The target is acylphosphatase from Comamonadaceae.

Target sequence: MADVTYRLVICGLVQGVFYRGSMVSRANALGLRGWVRNRLDGSVEAVVQGEATEVNRMVEWARRGPSNAVVTSVNIFPSEGDFVGFQLREST

Starting nanobody, numbered sequentially along the chain: QLQLVESGGGLVQAGGSMRLSCAASGSVSVEVAGWHRQAPGKQRELVAAILEDRTGYDDSVKGRFTISRDNTKNTVYLQMNSLKVEDTAVYYCARYRLEDSDLSYWGQGTQVTVSS

Backbone model:
Amino acid sequence: MADVTYRLVICGLVQGVFYRGSMVSRANALGLRGWVRNRLDGSVEAVVQGEATEVNRMVEWARRGPSNAVVTSVNIFPSEGDFVGFQLREST
Amino acid sequence: QLQLVESGGGLVQAGGSMRLSCAASGSVSVEVAGWHRQAPGKQRELVAAILEDRTGYDDSVKGRFTISRDNTKNTVYLQMNSLKVEDTAVYYCARYRLEDSDLSYWGQGTQVTVSS
């Protein structure tokens, strides 16, 4: 079956708490592709692609994040693209 | 429905302290609470948030502000110490439901003015 692709915008106190690194580590463990970055408005943005069950596991993890994060929202949008690996991207 | 009422704002001298309160009433259970502020001509910014025992702070207020809650009173607090003129803003409390389309509920705001 075709993979699913979502773009996530994660808001809260989510920067400076190893959120991106934690997501990269988890994406590798789940076999997911895409990327994650900080945005200037303080949010974390990601694109997550892969098998639907594993993508949903990532979304559920994203609602909590690493132990020092406090997430206030996770906005989920359909997305597209072809990605190799899961990359940490530069802000902006 | 959830109604939020902030209190505790006002005028304080730089270096002083102030505690804001945010009481919630209504039937909706929400896990996450936060404090935002908006200074004149600036965008509203999240300065502190709490989920259970997990707390987070914007770098501009770390070590000076403490968020806490009393679940028996349905109230969230923001203790503000070592206040600076730059902390002058309208402070809004908010509550969030992550699993229901990320709904948020907001108070009316309370003015905090820090004079030099």
């Amino acid at each position: 079956m075709a993979d699913v692709t979502y773009r996530l915008v994660i808001c809260g106190l989510v920067q400076g708490v190893f959120y991106r690194g934690s997501m990269v580590s988890r994406a590798n463990a789940l076999g997911l592709r895409g990327w994650v970055r900080n945005r200037l408005d303080g949010s974390v943005e990601a694109v997550v692609q892969g098998e639907a069950t594993e993508v949903n596991r990532m979304v559920e993890w994203a609602r909590r994040g690493p132990s020092n994060a406090v997430v206030t929202s996770v906005n989920i949008f359909p997305s597209e693209g072809d990605f190799v690996g899961f990359q940490l991207r530069e802000s902006t | 429905q959830l109604q939020l009422v902030e209190s505790g704002g006002g005028l304080v001298q730089a270096g002083g302290s102030m505690r804001l309160s945010c009481a919630a009433s209504g039937s909706v259970s929400v896990e996450v609470a936060g404090w935002h502020r908006q200074a004149p001509g600036k965008q509203r910014e999240l300065v502190a948030a709490i989920l259970e025992d997990r707390t987070g702070y914007d770098d501009s207020v770390k070590g000076r502000f403490t968020i806490s809650r009393d679940n028996t009173k349905n109230t969230v607090y923001l203790q503000m110490n070592s206040l600076k003129v730059e902390d002058t803003a309208v402070y809004y409390c908010a509550r969030y439901r992550l699993e229901d389309s990320d709904l948020s509920y907001w108070g009316q705001g309370t003015q905090v003015t820090v004079s030099s």

All structures and effects described here come from comparing computed models, and none has been measured.

## Candidate 1: position 98

The first substitution is L to V at position 98, in the binder's CDR3. The leucine rests against target V71, T72 and S73, and its backbone hydrogen-bonds to target R63. Predicted affinity rises, making this candidate the baseline for further changes.

Valine keeps those contacts and also packs against R63, while binder A49 gains contact with target L13. A compact, branched side chain probably fits this target strand more snugly.

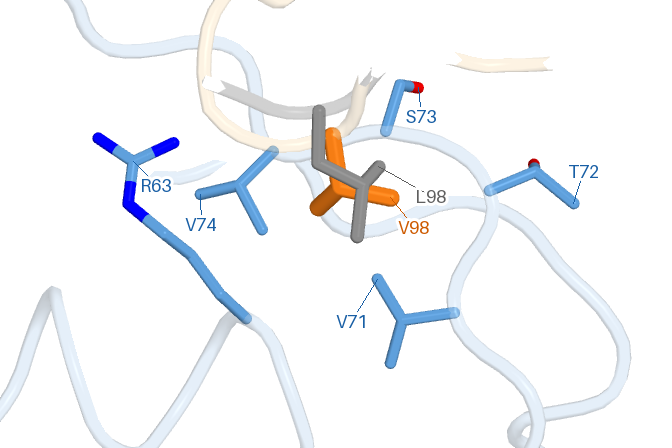
L to V at position 98, with the old side chain gray, the new one orange and target R63 and V71 to V74 blue. Throughout, dashed lines are the polar contacts of just the one model drawn; the description keeps to bonds found in a majority of the models.

## Candidate 2: position 98

V to T at position 98 puts a hydroxyl in place of a methyl beside target R63 and V71 to S73. Predicted affinity falls, so valine stays.

Threonine retains the backbone hydrogen bond but no longer packs against R63 or S73. Binder L51 also loses target R64, and binder R54 loses its hydrogen bond to target S67. Since valine and threonine have similar shapes, polarity is the likely problem.

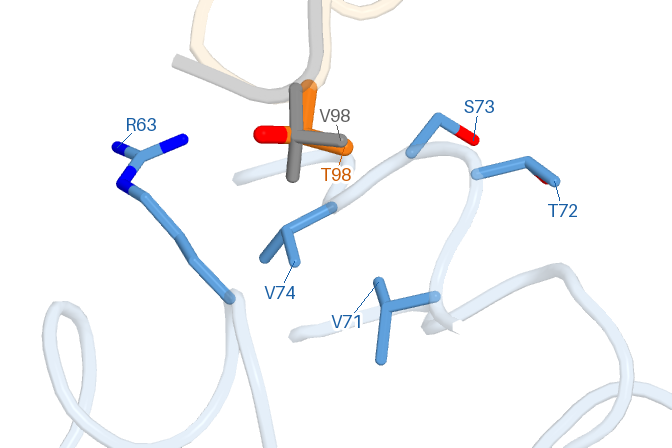
V to T at position 98, beside target R63 and V71 to V74.

## Candidate 3: position 96

Y to H at position 96 shrinks the CDR3 ring that lies against target T72. Predicted affinity falls sharply, and the baseline stands. The model cannot place this binder reliably, so no contacts are available to explain the loss.

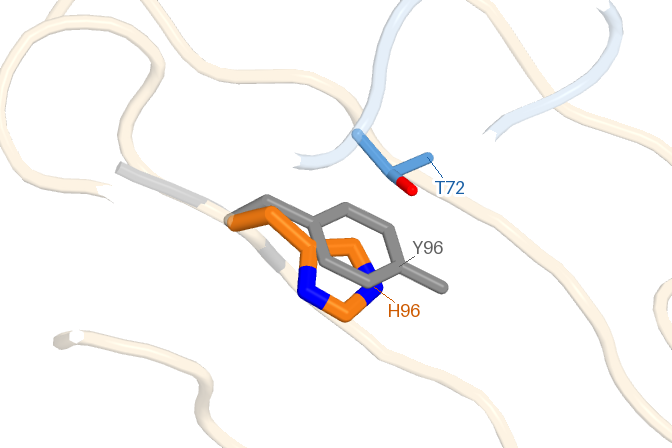
Y to H at position 96, overlaid on the baseline pose near target T72.

## Candidate 4: position 97

R to D at position 97 reverses the charge of a CDR3 residue with no stable target contact. The result is a steep fall in predicted affinity, and arginine is kept. No dependable binding pose emerges. The arginine may help shape the loop between binder positions 96 and 98, both of which meet the target.

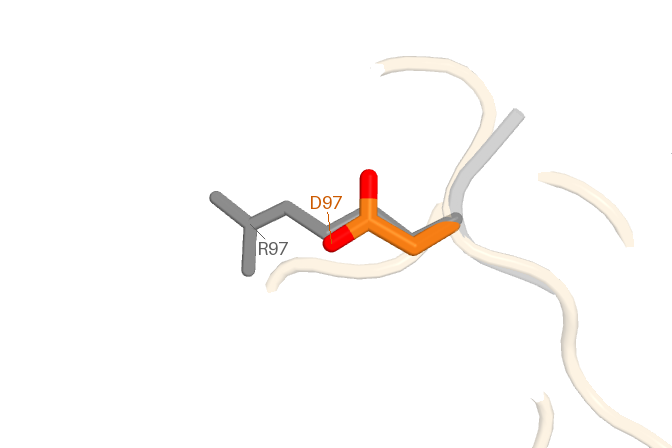
R to D at position 97, overlaid on the baseline pose with no target residue nearby.

## Candidate 5: positions 96 and 99

This candidate pairs Y to H at position 96 with E to T at position 99. The old residues contact target T72 and R63, respectively. Predicted affinity falls, and neither substitution is adopted.

Histidine still meets T72, while threonine only grazes R63. Binder D102 gains a salt bridge to target R63, packing against S73 and a hydrogen bond to the V74 backbone. The loss is milder than with histidine alone, perhaps because removing the glutamate lets D102 engage.

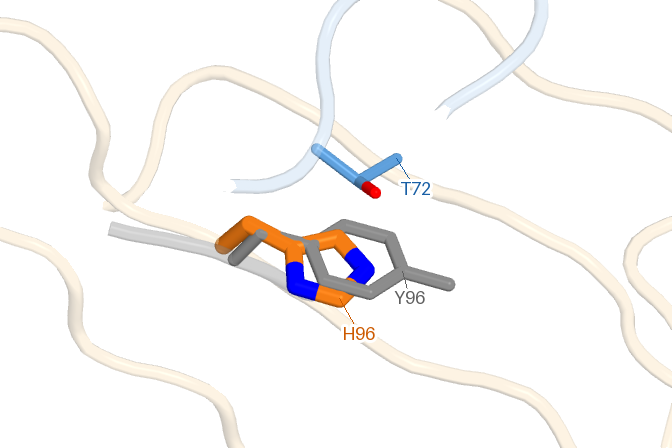
Y to H at position 96, beside target T72.

## Candidate 6: positions 32 and 55

V to L at position 32, in CDR1, comes with T to L at position 55, in CDR2. The valine brushes target V70 to T72, and the threonine brushes target N68 and V70. Predicted affinity falls heavily, and both are discarded. The binder's placement becomes uncertain. Larger side chains may crowd V70, though either could be responsible.

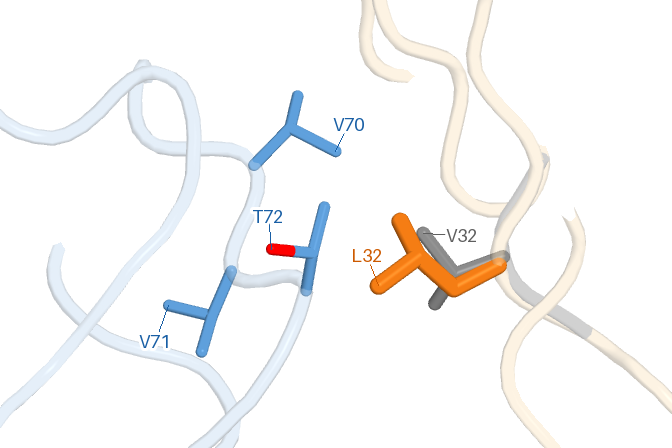
V to L at position 32, overlaid on the baseline pose near target V70, V71 and T72.

## Candidate 7: positions 32 and 56

Next, V to I at position 32 joins G to A at position 56. The valine lightly contacts target V70 to T72, and the CDR2 glycine skims target L13 and V70. A large fall in predicted affinity leaves the baseline in place. No reliable pose results. Each substitution adds just one carbon, suggesting little spare room, although losing glycine's flexibility could also matter.

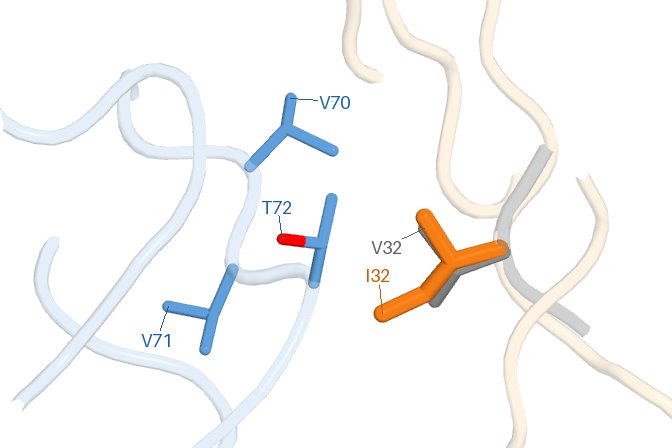
V to I at position 32, overlaid on the baseline pose near target V70, V71 and T72.

## Candidate 8: position 104

S to D at position 104 adds negative charge at a CDR3 site without lasting target contact. Predicted affinity falls steeply, so serine remains. The model finds no convincing arrangement of the complex, and direct contacts do not explain why.

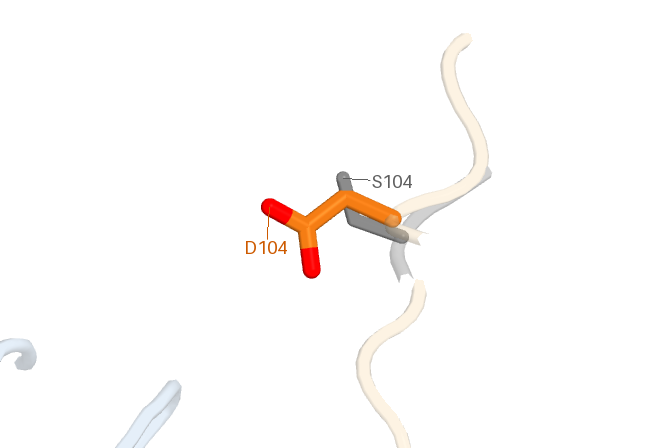
S to D at position 104, overlaid on the baseline pose with no target residue nearby.

## Candidate 9: position 49

A to M at position 49 lengthens a CDR2 side chain tucked against target L13 and V70. Predicted affinity falls far below the baseline, and alanine is retained. The pose is unresolved, plausibly because methionine cannot fit where a single methyl already reaches the target.

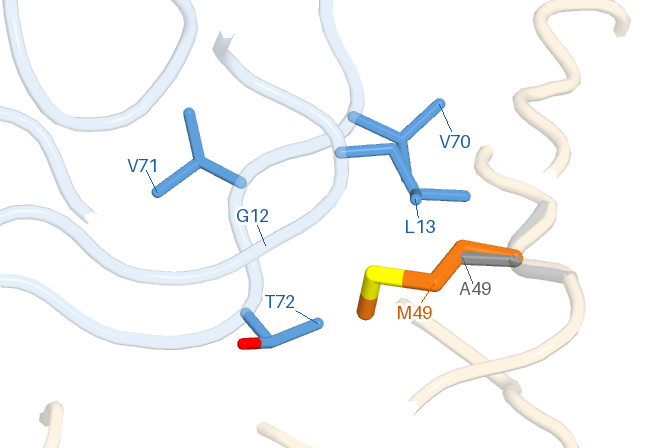
A to M at position 49, overlaid on the baseline pose near target G12, L13 and V70 to T72.

## Candidate 10: position 51

L to S at position 51 replaces a CDR2 leucine that leans on target R64. Predicted affinity rises, and S51 joins V98 in the baseline.

Serine only grazes target V70. The salt bridge to target R64 passes from binder E52 to D53, and binder R54 gains a hydrogen bond to the backbone of target G65. Removing bulk seems to let CDR2 settle into better polar contacts.

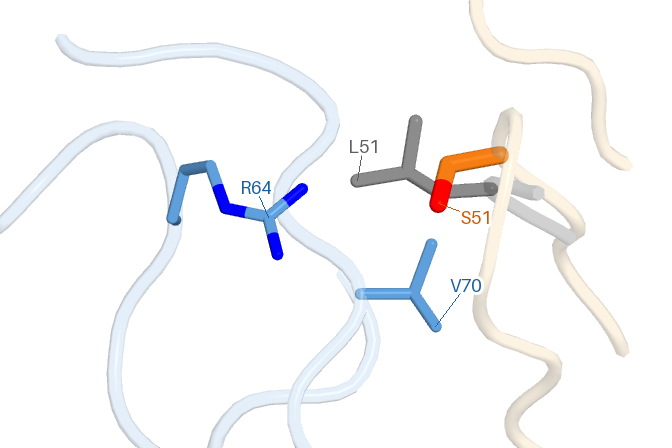
L to S at position 51, beside target R64 and V70.

## Candidate 11: position 96

Y to Q at position 96 exchanges the ring against target T72 for a flexible amide. Predicted affinity falls sharply, and the substitution is dropped.

The binder shifts, with glutamine against target S73 and binder V32 against T72. Binder V98 loses its packing with target R63 and V71, and binder R54 loses its bond to target G65. A ring here may help keep the partners aligned.

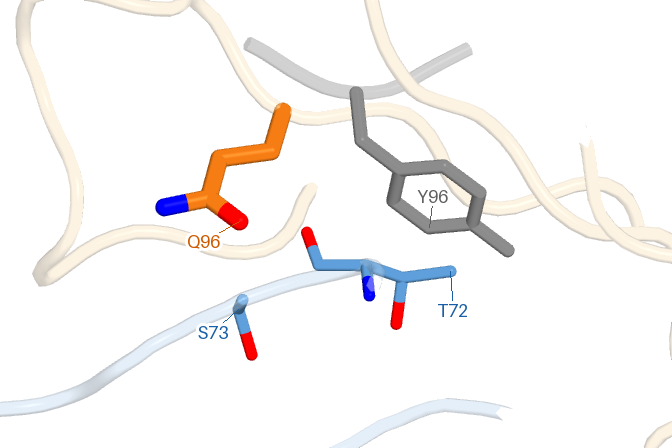
Y to Q at position 96, beside target T72 and S73.

## Candidate 12: positions 50 and 101

I to M at position 50 accompanies S to N at position 101. The CDR2 isoleucine skims target V70, while the CDR3 serine touches target N75 and hydrogen-bonds to the V74 backbone. Predicted affinity is essentially unchanged, and the baseline is kept.

Methionine still skims V70, but asparagine makes no consistent contact. The serine's contacts may contribute little here, or the two effects may cancel.

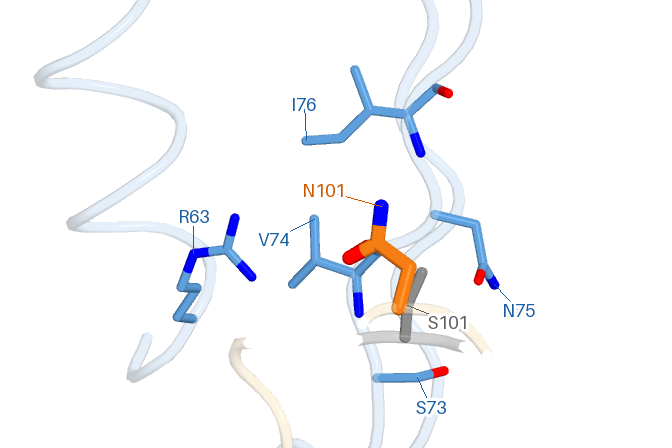
S to N at position 101, near target R63 and S73 to I76.

## Candidate 13: position 57

Y to K at position 57 alters a CDR2 residue in light contact with target L13. Predicted affinity falls, so tyrosine stays. Lysine makes the same marginal contact, which leaves the loss unexplained, though a charge may be unwelcome beside the hydrophobic L13.

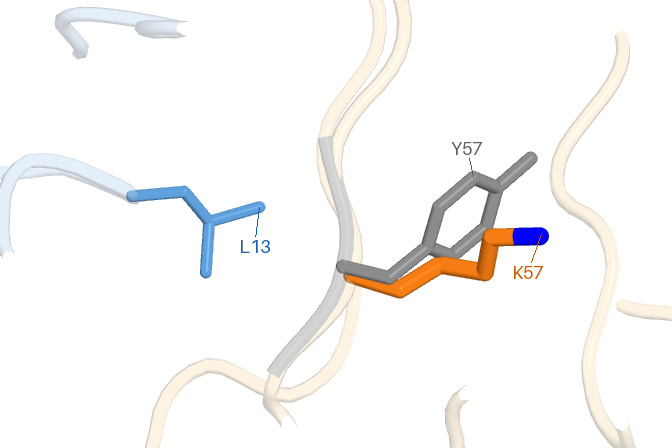
Y to K at position 57, beside target L13.

## Candidate 14: positions 30 and 96

V to G at position 30 is combined with Y to H at position 96. The CDR1 valine has no stable target contact, and the tyrosine rests on target T72. Predicted affinity rises, and both substitutions enter the baseline.

Glycine stays off the target, and histidine keeps the T72 contact. Binder V98 gains packing against target S73 and a backbone-to-backbone hydrogen bond with V74, while the backbone of binder S101 bonds to target N75. Glycine might free the neighboring CDR3 to approach the strand. However, it is never tested alone, and the earlier histidine candidates also lack S51, so the credit cannot be divided.

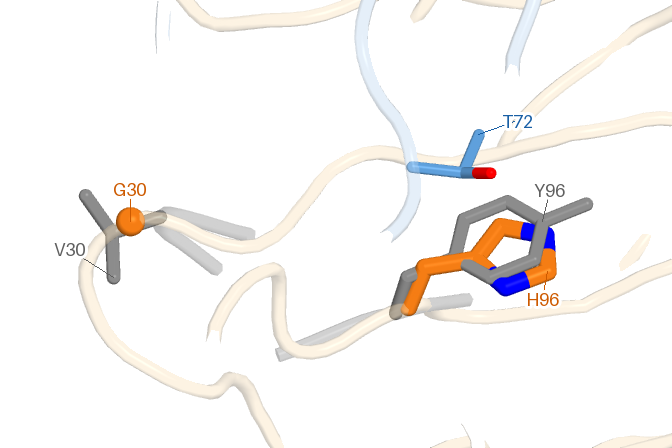
Y to H at position 96 and V to G at position 30, with target T72.

## Candidate 15: position 102

D to S at position 102 removes a CDR3 charge that has no persistent target partner in this baseline. Predicted affinity holds about level, and aspartate is kept. Serine finds no partner either. The backbone bond from binder S101 to target N75 disappears, suggesting that it matters little.

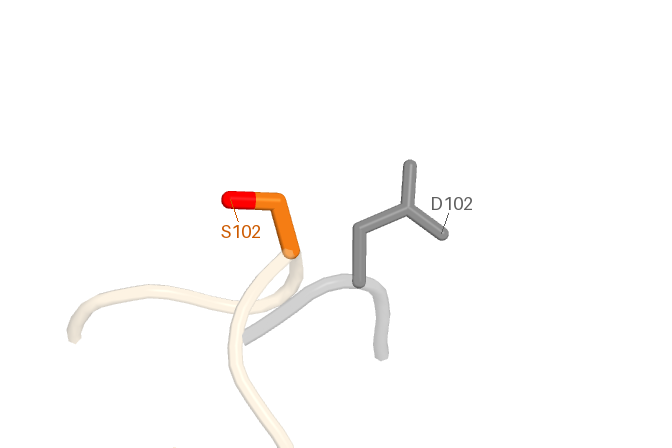
D to S at position 102, with no target residue nearby.

## Candidate 16: positions 97 and 99

Here R to D at position 97 is paired with E to T at position 99. The arginine now brushes target T72 and S73, and the glutamate brushes target R63 and V74. Predicted affinity falls, and neither is carried forward.

Aspartate has no stable contact, threonine grazes only R63, and binder V98 loses its packing against S73. Changing both neighbors probably disturbs how V98 sits.

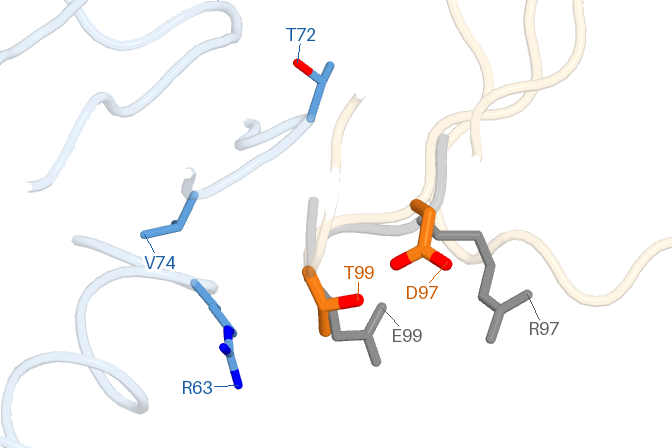
E to T at position 99 and R to D at position 97, with target R63, T72 and V74.

## Candidate 17: positions 53 and 98

D to Q at position 53 comes with V to S at position 98. The aspartate forms a salt bridge with target R64. The valine nestles against target R63 and V71 to S73, and shares a backbone hydrogen bond with V74. Predicted affinity falls steeply, and the baseline stands.

No trustworthy pose remains. Glutamine lacks the charge and serine the hydrophobic surface, so either or both could account for the loss.

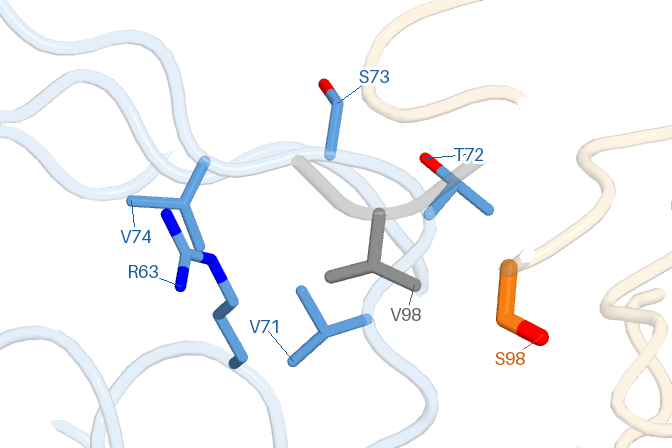
V to S at position 98, overlaid on the baseline pose near target R63 and V71 to V74.

## The resulting design

The best design is candidate 14, with predicted affinity far above the start and a confidently modelled interface. It carries V to G at position 30, L to S at position 51, Y to H at position 96 and L to V at position 98.

Final sequence: QLQLVESGGGLVQAGGSMRLSCAASGSVSGEVAGWHRQAPGKQRELVAAISEDRTGYDDSVKGRFTISRDNTKNTVYLQMNSLKVEDTAVYYCARHRVEDSDLSYWGQGTQVTVSS

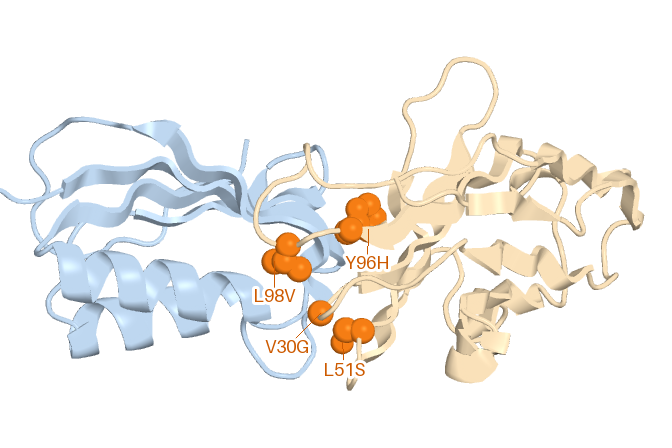
The final complex, with the target pale blue, the binder pale orange and the changed side chains as orange spheres.

## What the predictions favor

Along the target strand from V71 to V74, the predictions favor a compact, nonpolar valine at binder position 98, with its backbone paired to V74. Target T72 suits a ring at binder position 96, although histidine comes out ahead only alongside G30 and S51.

Around target R64, they favor polar contacts from CDR2: a small residue at 51, an acid at 53 for the salt bridge, and R54 hydrogen-bonding to the target backbone at R64 to S67 and A69. Binder L46, in the framework, covers target G12 and L13, while the small binder A49 meets target V70. L46 and R54 are never varied, so their roles rest on modelled contacts alone.

The predictions argue against bulk at binder position 49, polar side chains at 98, glutamine at 96 and lysine at 57. They also disfavor enlarging 32 together with 55 or 56, and placing aspartate at 97 or 104, even though those two positions have little or no contact with the target.